Target, a GreA/GreB family elongation factor from a Clostridiales bacterium: MQGNYDQQQIIDFLNEHLKKIESTKNHILKEFYDDRTEDRDNFQSIFYQYTSHIRSFMAADADITKNEQWPFVLIGSIVEVEDLDYNSIDKLKIVPPFYEDKTTELECASCLSPVGHALLLKKIGDKVAVKTPLGDCNFMIKSIDLPLN

Starting binder, a nanobody (VHH): QVQLVESGGGSVQAGGSLRLSCAASGTTLRYYIVGWFRQAPGKEREGVAALLTAGGNTYYADSVKGRFTVSLDNAKNTVYLQMNSLKPEDTALYYCAAESLFNDGPSSLDDFAYWGQGTQVTVSA

Backbone model:
Amino acid sequence: MQGNYDQQQIIDFLNEHLKKIESTKNHILKEFYDDRTEDRDNFQSIFYQYTSHIRSFMAADADITKNEQWPFVLIGSIVEVEDLDYNSIDKLKIVPPFYEDKTTELECASCLSPVGHALLLKKIGDKVAVKTPLGDCNFMIKSIDLPLN
Amino acid sequence: QVQLVESGGGSVQAGGSLRLSCAASGTTLRYYIVGWFRQAPGKEREGVAALLTAGGNTYYADSVKGRFTVSLDNAKNTVYLQMNSLKPEDTALYYCAAESLFNDGPSSLDDFAYWGQGTQVTVSA
Repeated sequence: MQGNYDQQQIIDFLNEHLKKIESTKNHILKEFYDDRTEDRDNFQSIFYQYTSHIRSFMAADADITKNEQWPFVLIGSIVEVEDLDYNSIDKLKIVPPFYEDKTTELECASCLSPVGHALLLKKIGDKVAVKTPLGDCNFMIKSIDLPLN
Repeated sequence: QVQLVESGGGSVQAGGSLRLSCAASGTTLRYYIVGWFRQAPGKEREGVAALLTAGGNTYYADSVKGRFTVSLDNAKNTVYLQMNSLKPEDTALYYCAAESLFNDGPSSLDDFAYWGQGTQVTVSA
């Protein structure tokens, strides 16, 4: 969390986030997956798993206000990642697929992309292997920021 | 917008060397797969080499292994193809292509989103 938020504010945010994700999913299905295909089923499965994880987190009754940082990567998160092979740190925004962002200068990683998908739901300090056609590359999550406004 | 511009092509005798450059603008090539492709007259375009710019993994076609080396210069935002021990059969129009690890596009090496205009390499016997 960007600190200074209480538990109820975080839960309220996550509930609104889930509503937005469901709306975004339905829009994408209409615009980009109009037939029943394996790609459509894979897309739906990823979003189902994502929302199920968030609901399970909220139901666990954990006190996340004890942590000074957001607990895991969401769609919309700004994530600092370290490339473990170059020891460089970059900031990325995780976005829905087919996203056009006119409001940020940050690099945007689609949540379905190799990097975005690998980071989704991961925690600060996690080592993340990003699978690509050329093999894996390895990153570490250094920070997670998500403005709750 | 992302643009790729190749340079460094030219004519060389067999056994010689050339270094091709692929300079990118509109993005930083840190989270890309960058590929080099070539097309000789009357032949299909073929993949020659590729670099995963994060992590450094590479691919080389069997016909160029040991002779060609792909690399990235982060400061210049440029990928190089060093071509040594050139043969007449390396004569082709060479293209660089890039696919972002951030895009939700195709998962294959054949479907790169960005392509350069090509640079000609001619190797005389």

The target site combines nonpolar residues (L92, P114, V115, P133, L134, F139), an acidic patch (D83, D90), and hydrogen-bonding groups around F98 and S110–S113. Initially, the binder's CDR1 meets the acidic patch, its CDR2 lies against target L134 and C137, and its CDR3 runs along target E107–V115. Numbering is sequential along each chain, without an antibody numbering scheme.

All structures and binding effects here are computed, and only experiments could confirm them. Each round makes replacements in the binder and is compared with the baseline, the best design up to that point.

## Round 1

What does I33Q do in CDR1?

Predicted affinity decreases. Glutamine touches target P133 and L134 just as isoleucine does, but its polar amide is probably a poorer match for these nonpolar side chains. I33 stays.

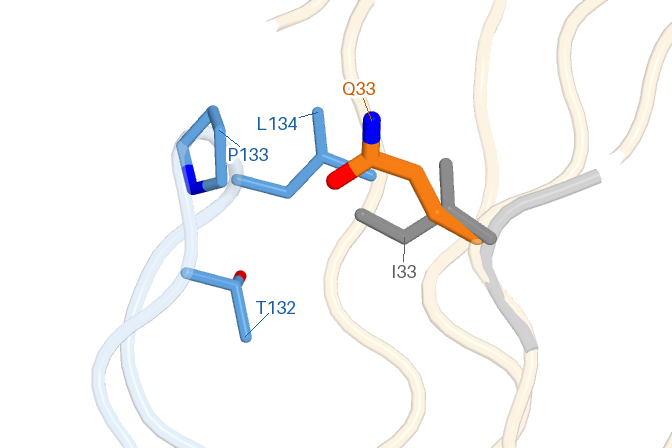
I33Q beside target T132, P133 and L134, with the old side chain gray, the new one orange and target residues blue. The close-ups each come from a single predicted structure, whose polar contacts are dashed; the discussion ignores those that don't recur across predictions.

## Round 2

How does D104E fare in CDR3?

It is predicted to be harmless, with no clear gain. The longer acid keeps the contact with target P97 and the hydrogen bond to the F98 backbone, while also reaching L112 and bonding to S110. These extra contacts bring no evident benefit, and D104 stays.

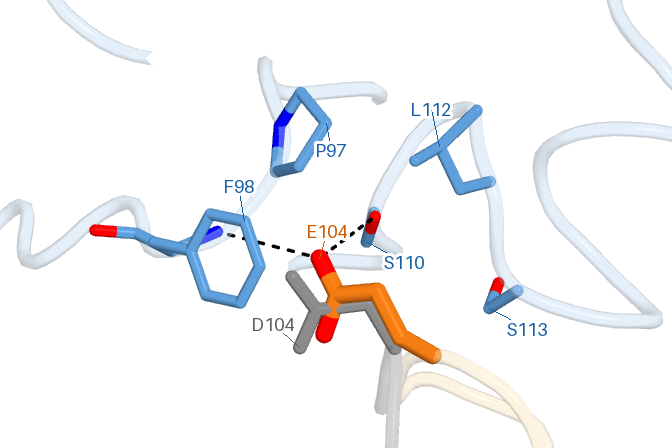
D104E with target P97, F98, S110, L112 and S113.

## Round 3

What follows from P106A in CDR3?

The modelled interface improves. Proline has no steady contact, whereas alanine rests against target P114. Binder D104 shifts from target P97 to L112, although binder R30 loses its salt bridge and F102 leaves target C108. Removing proline's ring may let the loop settle more comfortably. A106 joins the baseline.

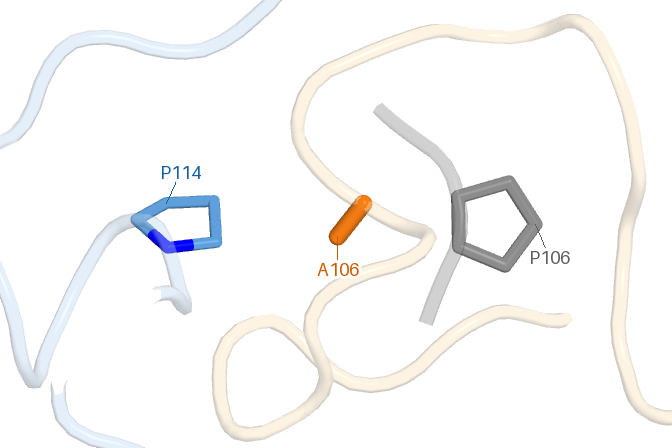
P106A near target P114, with the old binder laid onto the new pose.

## Round 4

What happens when L52Y, F102Y and D104Y are made together?

Predicted affinity decreases sharply, and the pose shifts. Binder Y52 loses target T132, and Y104 trades target S110 and L112 for P133. Binder Y102 gains a hydrogen bond to target D90 and touches F139, while binder Y31 loses both partners. The tyrosines may compete for space, but no single replacement can be blamed. None is kept.

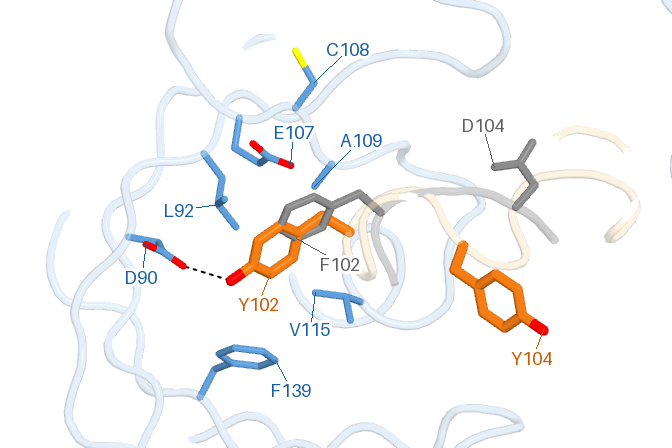
F102Y and D104Y, with target residues including D90, L92, E107 and F139.

## Round 5

How does D104E do alongside S107Y?

This design is more likely to bind, by the model. Binder S107 only grazes the target, whereas Y107 lies against target L112, S113 and P114 and hydrogen-bonds to the L112 and S113 backbone. Binder E104 spans target P97, F98, S110 and L112, and binder R30 regains its salt bridge to target D83.

Since D104E alone made little difference earlier, tyrosine plausibly drives the gain, though the pair may cooperate. Both are carried forward.

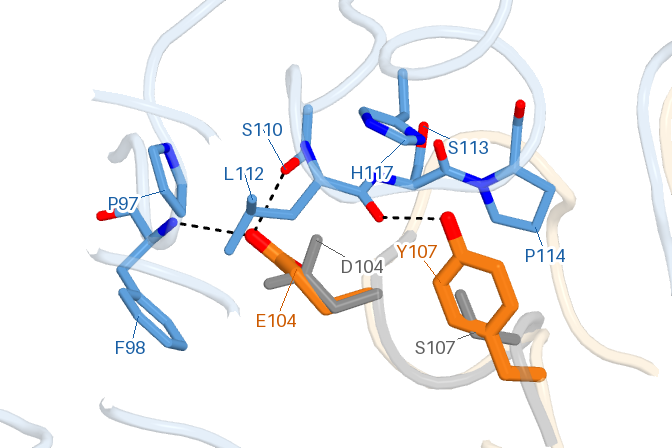
D104E and S107Y, with target residues including F98, S110, L112, S113 and P114.

## Round 6

What is the effect of R30F with E104I?

The predicted effect is negative. Binder F30 touches only target Y86, giving up the D83 salt bridge and the S88 hydrogen bond. Binder I104 retains only target L112. Neither nonpolar side chain can make the hydrogen bonds of its predecessor, so either could contribute. The baseline stands.

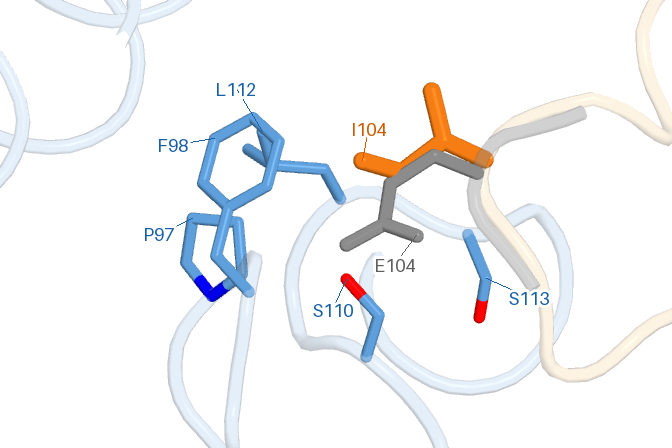
E104I with target P97, F98, S110, L112 and S113.

## Round 7

What do L52K and N57Y do in CDR2?

Predicted affinity is essentially unchanged. Lysine's long stem preserves leucine's contacts with target T132, L134 and C137, and the residue adds a hydrogen bond to the D136 backbone. Binder Y57 touches target L134 and G135 but loses asparagine's bond to the L134 backbone. Gains and losses may cancel, and neither replacement is adopted.

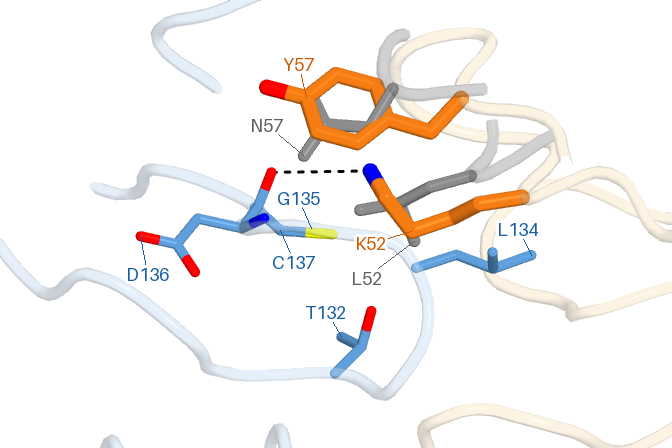
L52K and N57Y with target T132 and L134–C137.

## Round 8

How do Y31H, A54F and N57M fare as a group?

The modelled interface deteriorates. Binder H31 loses the hydrogen bond to target D90 and the contact with F139, while M57 loses the bond to the target L134 backbone. Binder F54 newly reaches target D83, whose salt bridge with binder R30 moves to D90. Added bulk apparently fails to offset the losses, and the group is dropped.

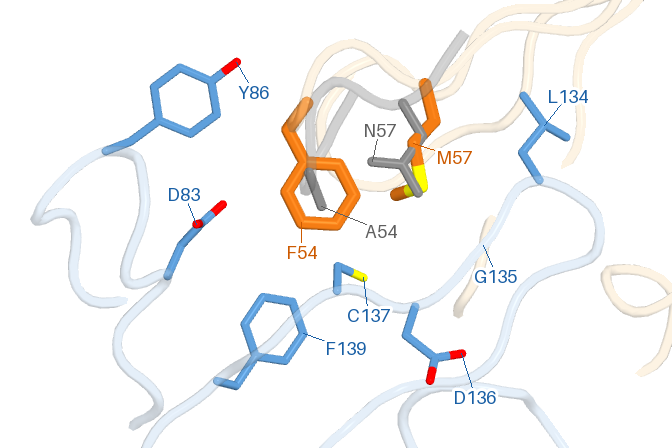
A54F and N57M, with target residues including D83, L134, G135, C137 and F139.

## Round 9

What comes of pairing E104F with Y107L?

The pair is predicted to be very harmful. Binder F104 touches target F98 and L112, and L107 moves toward target T132 and P133 while keeping P114. The hydrogen bonds from both positions disappear, and binder A106 leaves target P114. Nonpolar contact seems a poor substitute for this polar network. E104 and Y107 remain.

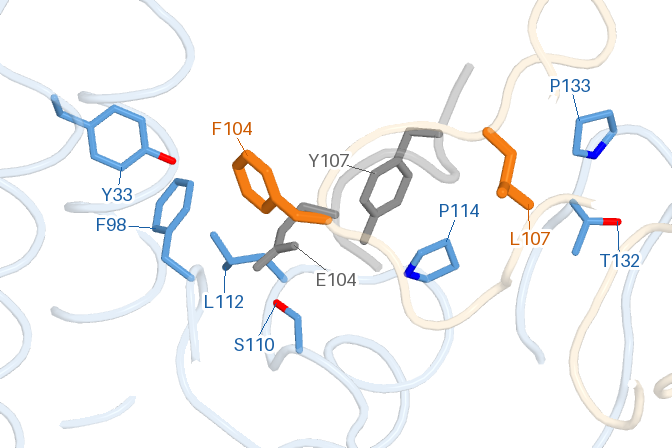
E104F and Y107L, with target residues including F98, S110, L112, P114 and P133.

## Round 10

What happens with R30K, I33L and S108T?

Predicted affinity increases. Binder K30 keeps the hydrogen bond to target S88 and forms its salt bridge with D90 instead of D83. Binder Y31 now bonds to target D83, and the binder G55 backbone to target Y86, though a few CDR2 contacts lapse.

Binder L33 covers target P133 and L134 as before, and T108, like serine, only brushes P133. The rearranged polar contacts are a plausible explanation, but the replacements are not separated. All three enter the baseline.

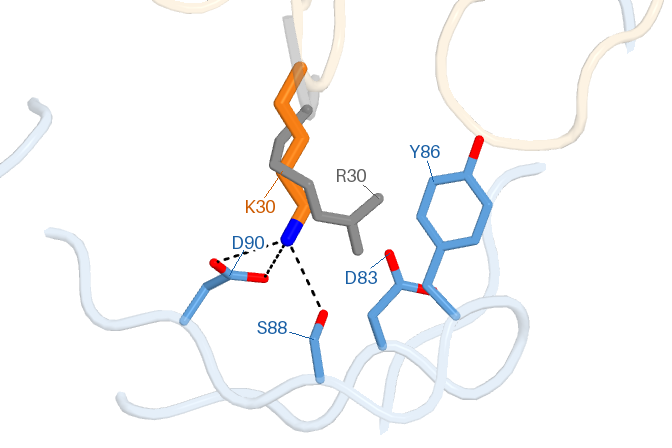
R30K with target D83, Y86, S88 and D90.

## Round 11

How does F102V affect CDR3?

The binder is less likely to bind, by the model. Valine keeps the backbone hydrogen bonds to target S110 and S113 and still touches A109 and V115, but falls short of L92 and E107. Binder Y31 picks up those two while losing target D83. The phenyl ring's reach appears to matter, so F102 stays.

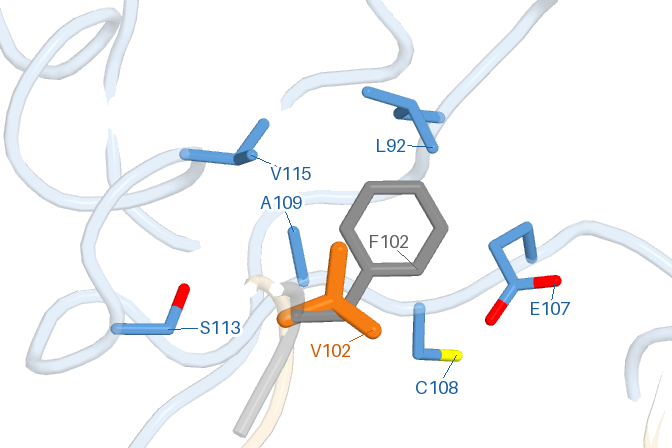
F102V with target L92, E107, C108, A109, S113 and V115.

## Round 12

What do A50Q, T53E and L109N do together?

Their predicted effect is negative. Binder Q50 and E53 make only glancing contact with target L134 and Y86, respectively. Binder N109 keeps leucine's partners, target P133 and L134, while binder L52 slips off L134. As in round 1, an amide may suit this nonpolar patch poorly, though the other replacements could share the blame. The baseline is unchanged.

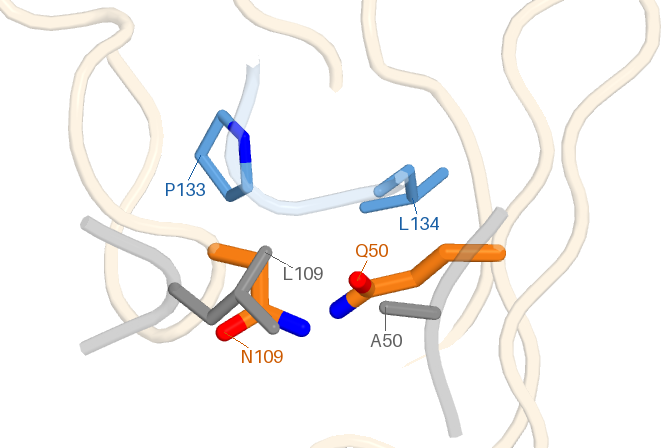
L109N and A50Q beside target P133 and L134.

## Round 13

What is the result of Y59M, L101F and A106I?

The modelled interface deteriorates severely, and no reliable pose emerges. In the baseline, binder L101 fits against target V115 and T132 and makes backbone hydrogen bonds to S113 and V115. Binder A106 touches target P114, and Y59 hardly reaches target L134. Larger residues at 101 or 106 might crowd the loop, but without a pose this is conjecture. None is retained.

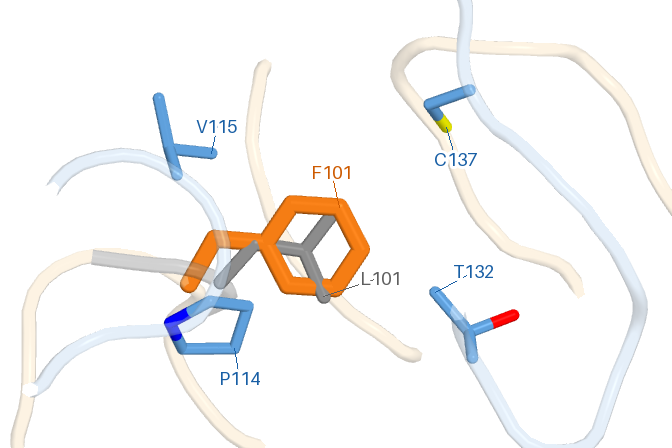
L101F with target P114, V115, T132 and C137.

## Round 14

What does Y107V do on its own?

Predicted affinity decreases. Valine still touches target P114 but loses the contacts and backbone hydrogen bonds at target L112 and S113. This single replacement supports a role for tyrosine's reach and hydrogen bonding, and Y107 stays.

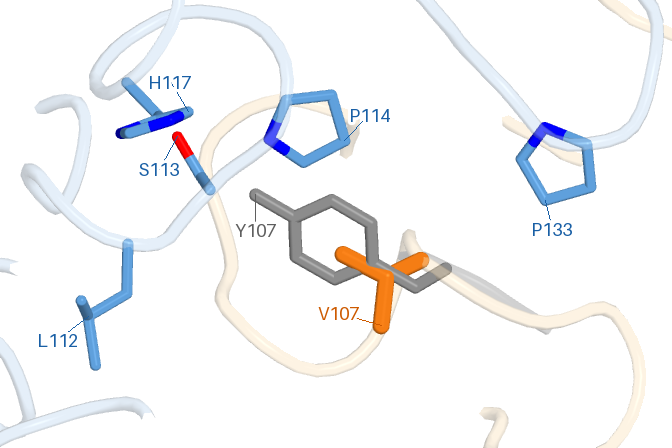
Y107V with target L112, S113, P114, H117 and P133.

## Round 15

How does K30R fare with A106L?

The design is much less likely to bind, by the model. Binder R30 keeps the salt bridge to target D90 but loses S88, and the bonds from binder Y31 to target D83 and binder G55 to target Y86 vanish. Binder L106 touches target P114 as alanine does.

Arginine served in earlier baselines, so crowding at 106 is a reasonable suspect, but the contacts do not explain so large a drop. Both replacements are discarded.

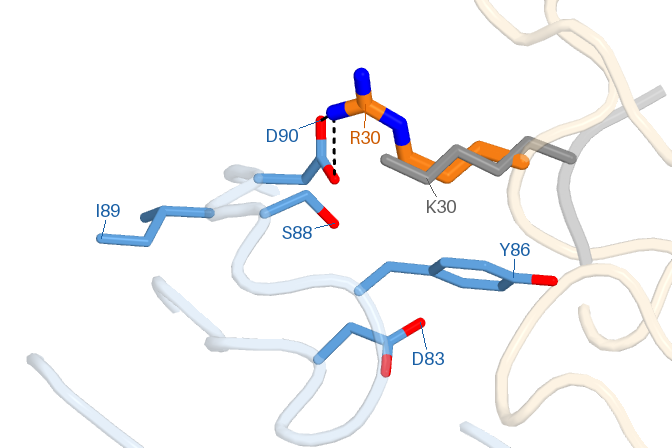
K30R with target D83, Y86, S88, I89 and D90.

## Round 16

What happens when E104F is made alone?

It is predicted to be harmful. Phenylalanine touches only target L112, losing P97 and the hydrogen bonds to F98 and S110. Together with the similar showing of aspartate and glutamate, this suggests that the position needs a hydrogen-bonding side chain more than bulk. E104 stays.

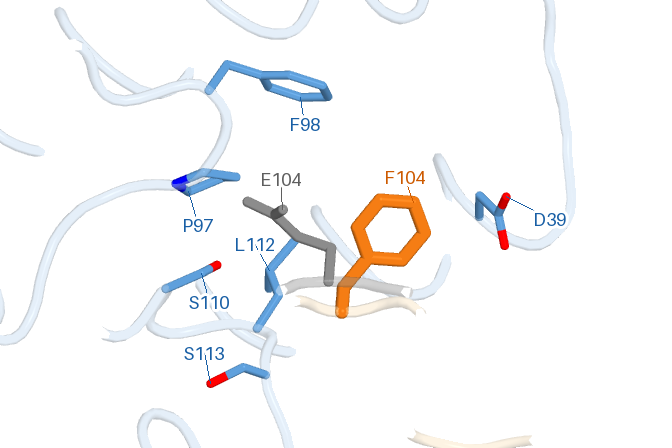
E104F, with target residues including P97, F98, S110 and L112.

## Round 17

What follows from Y31F, L33M and F102T?

The modelled interface deteriorates. Binder F31 gains nonpolar contacts with target V81, L92 and V115 but, lacking a hydroxyl, loses the bonds to D83 and D90. Binder M33 keeps target P133 and L134. Binder T102 bonds to the target C108 backbone yet loses L92 and E107, much as valine did. The changes at 31 and 102 could both contribute, and none of the three is kept.

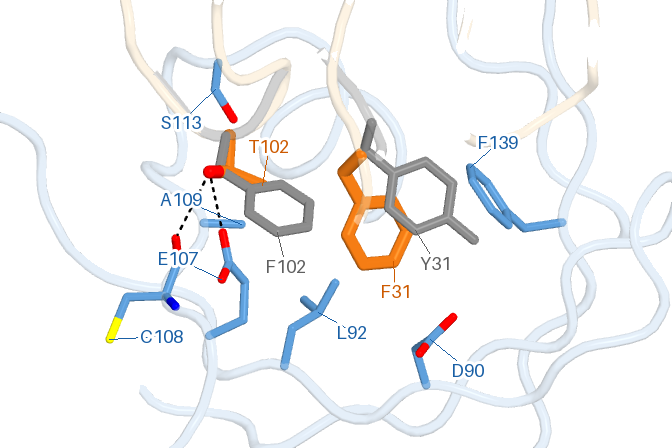
F102T and Y31F, with target residues including D90, L92, E107, C108 and F139.

## Round 18

What is the effect of F102A?

Predicted affinity decreases. The backbone hydrogen bonds to target S110 and S113 survive, but alanine packs against only A109, abandoning L92, E107 and V115. Backbone pairing apparently cannot make up for the missing ring. F102 stays.

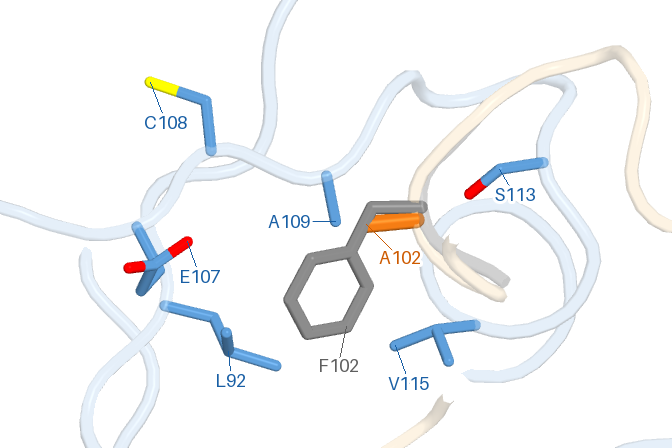
F102A with target L92, E107, C108, A109, S113 and V115.

## The resulting design

The best design is the baseline from round 10, carrying R30K, I33L, D104E, P106A, S107Y and S108T. Its predicted affinity is far higher than the starting binder's, and its interface is modelled with confidence.

Final sequence: QVQLVESGGGSVQAGGSLRLSCAASGTTLKYYLVGWFRQAPGKEREGVAALLTAGGNTYYADSVKGRFTVSLDNAKNTVYLQMNSLKPEDTALYYCAAESLFNEGAYTLDDFAYWGQGTQVTVSA

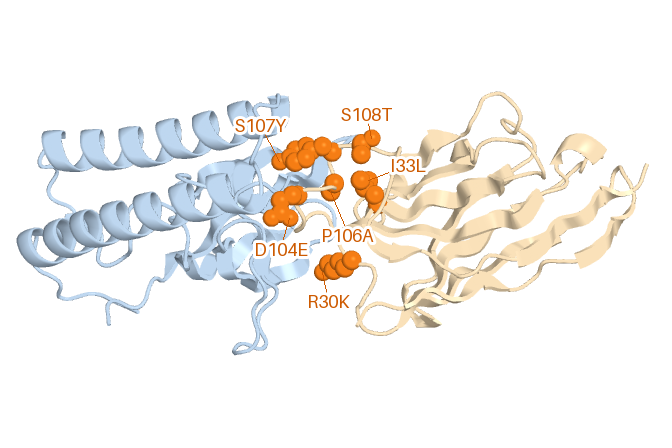
The whole final complex, with the target pale blue, the binder pale orange and side chains that differ from the start as orange spheres.

## What this target wants

The predictions favor a CDR3 anchored by backbone hydrogen bonds from binder L101 and F102 to target S110, S113 and V115. Single replacements support phenylalanine at binder 102, reaching target L92 and E107; an acid at 104, bonding to the target F98 backbone; and tyrosine at 107, engaging target L112–P114. At binder 106, alanine is favored over proline.

Elsewhere, the evidence comes mostly from combined replacements. The model favors a basic residue at binder 30 and tyrosine at 31 facing target D83 and D90. It also favors nonpolar side chains at binder 33 and 109 over target P133 and L134. Binder 52 and 57 tolerate some variation around target L134.

The predictions argue against shrinking binder 102 or 107, making 104 nonpolar, or placing amides against target P133 and L134. More tentatively, they discourage extra bulk at binder 101 and 106.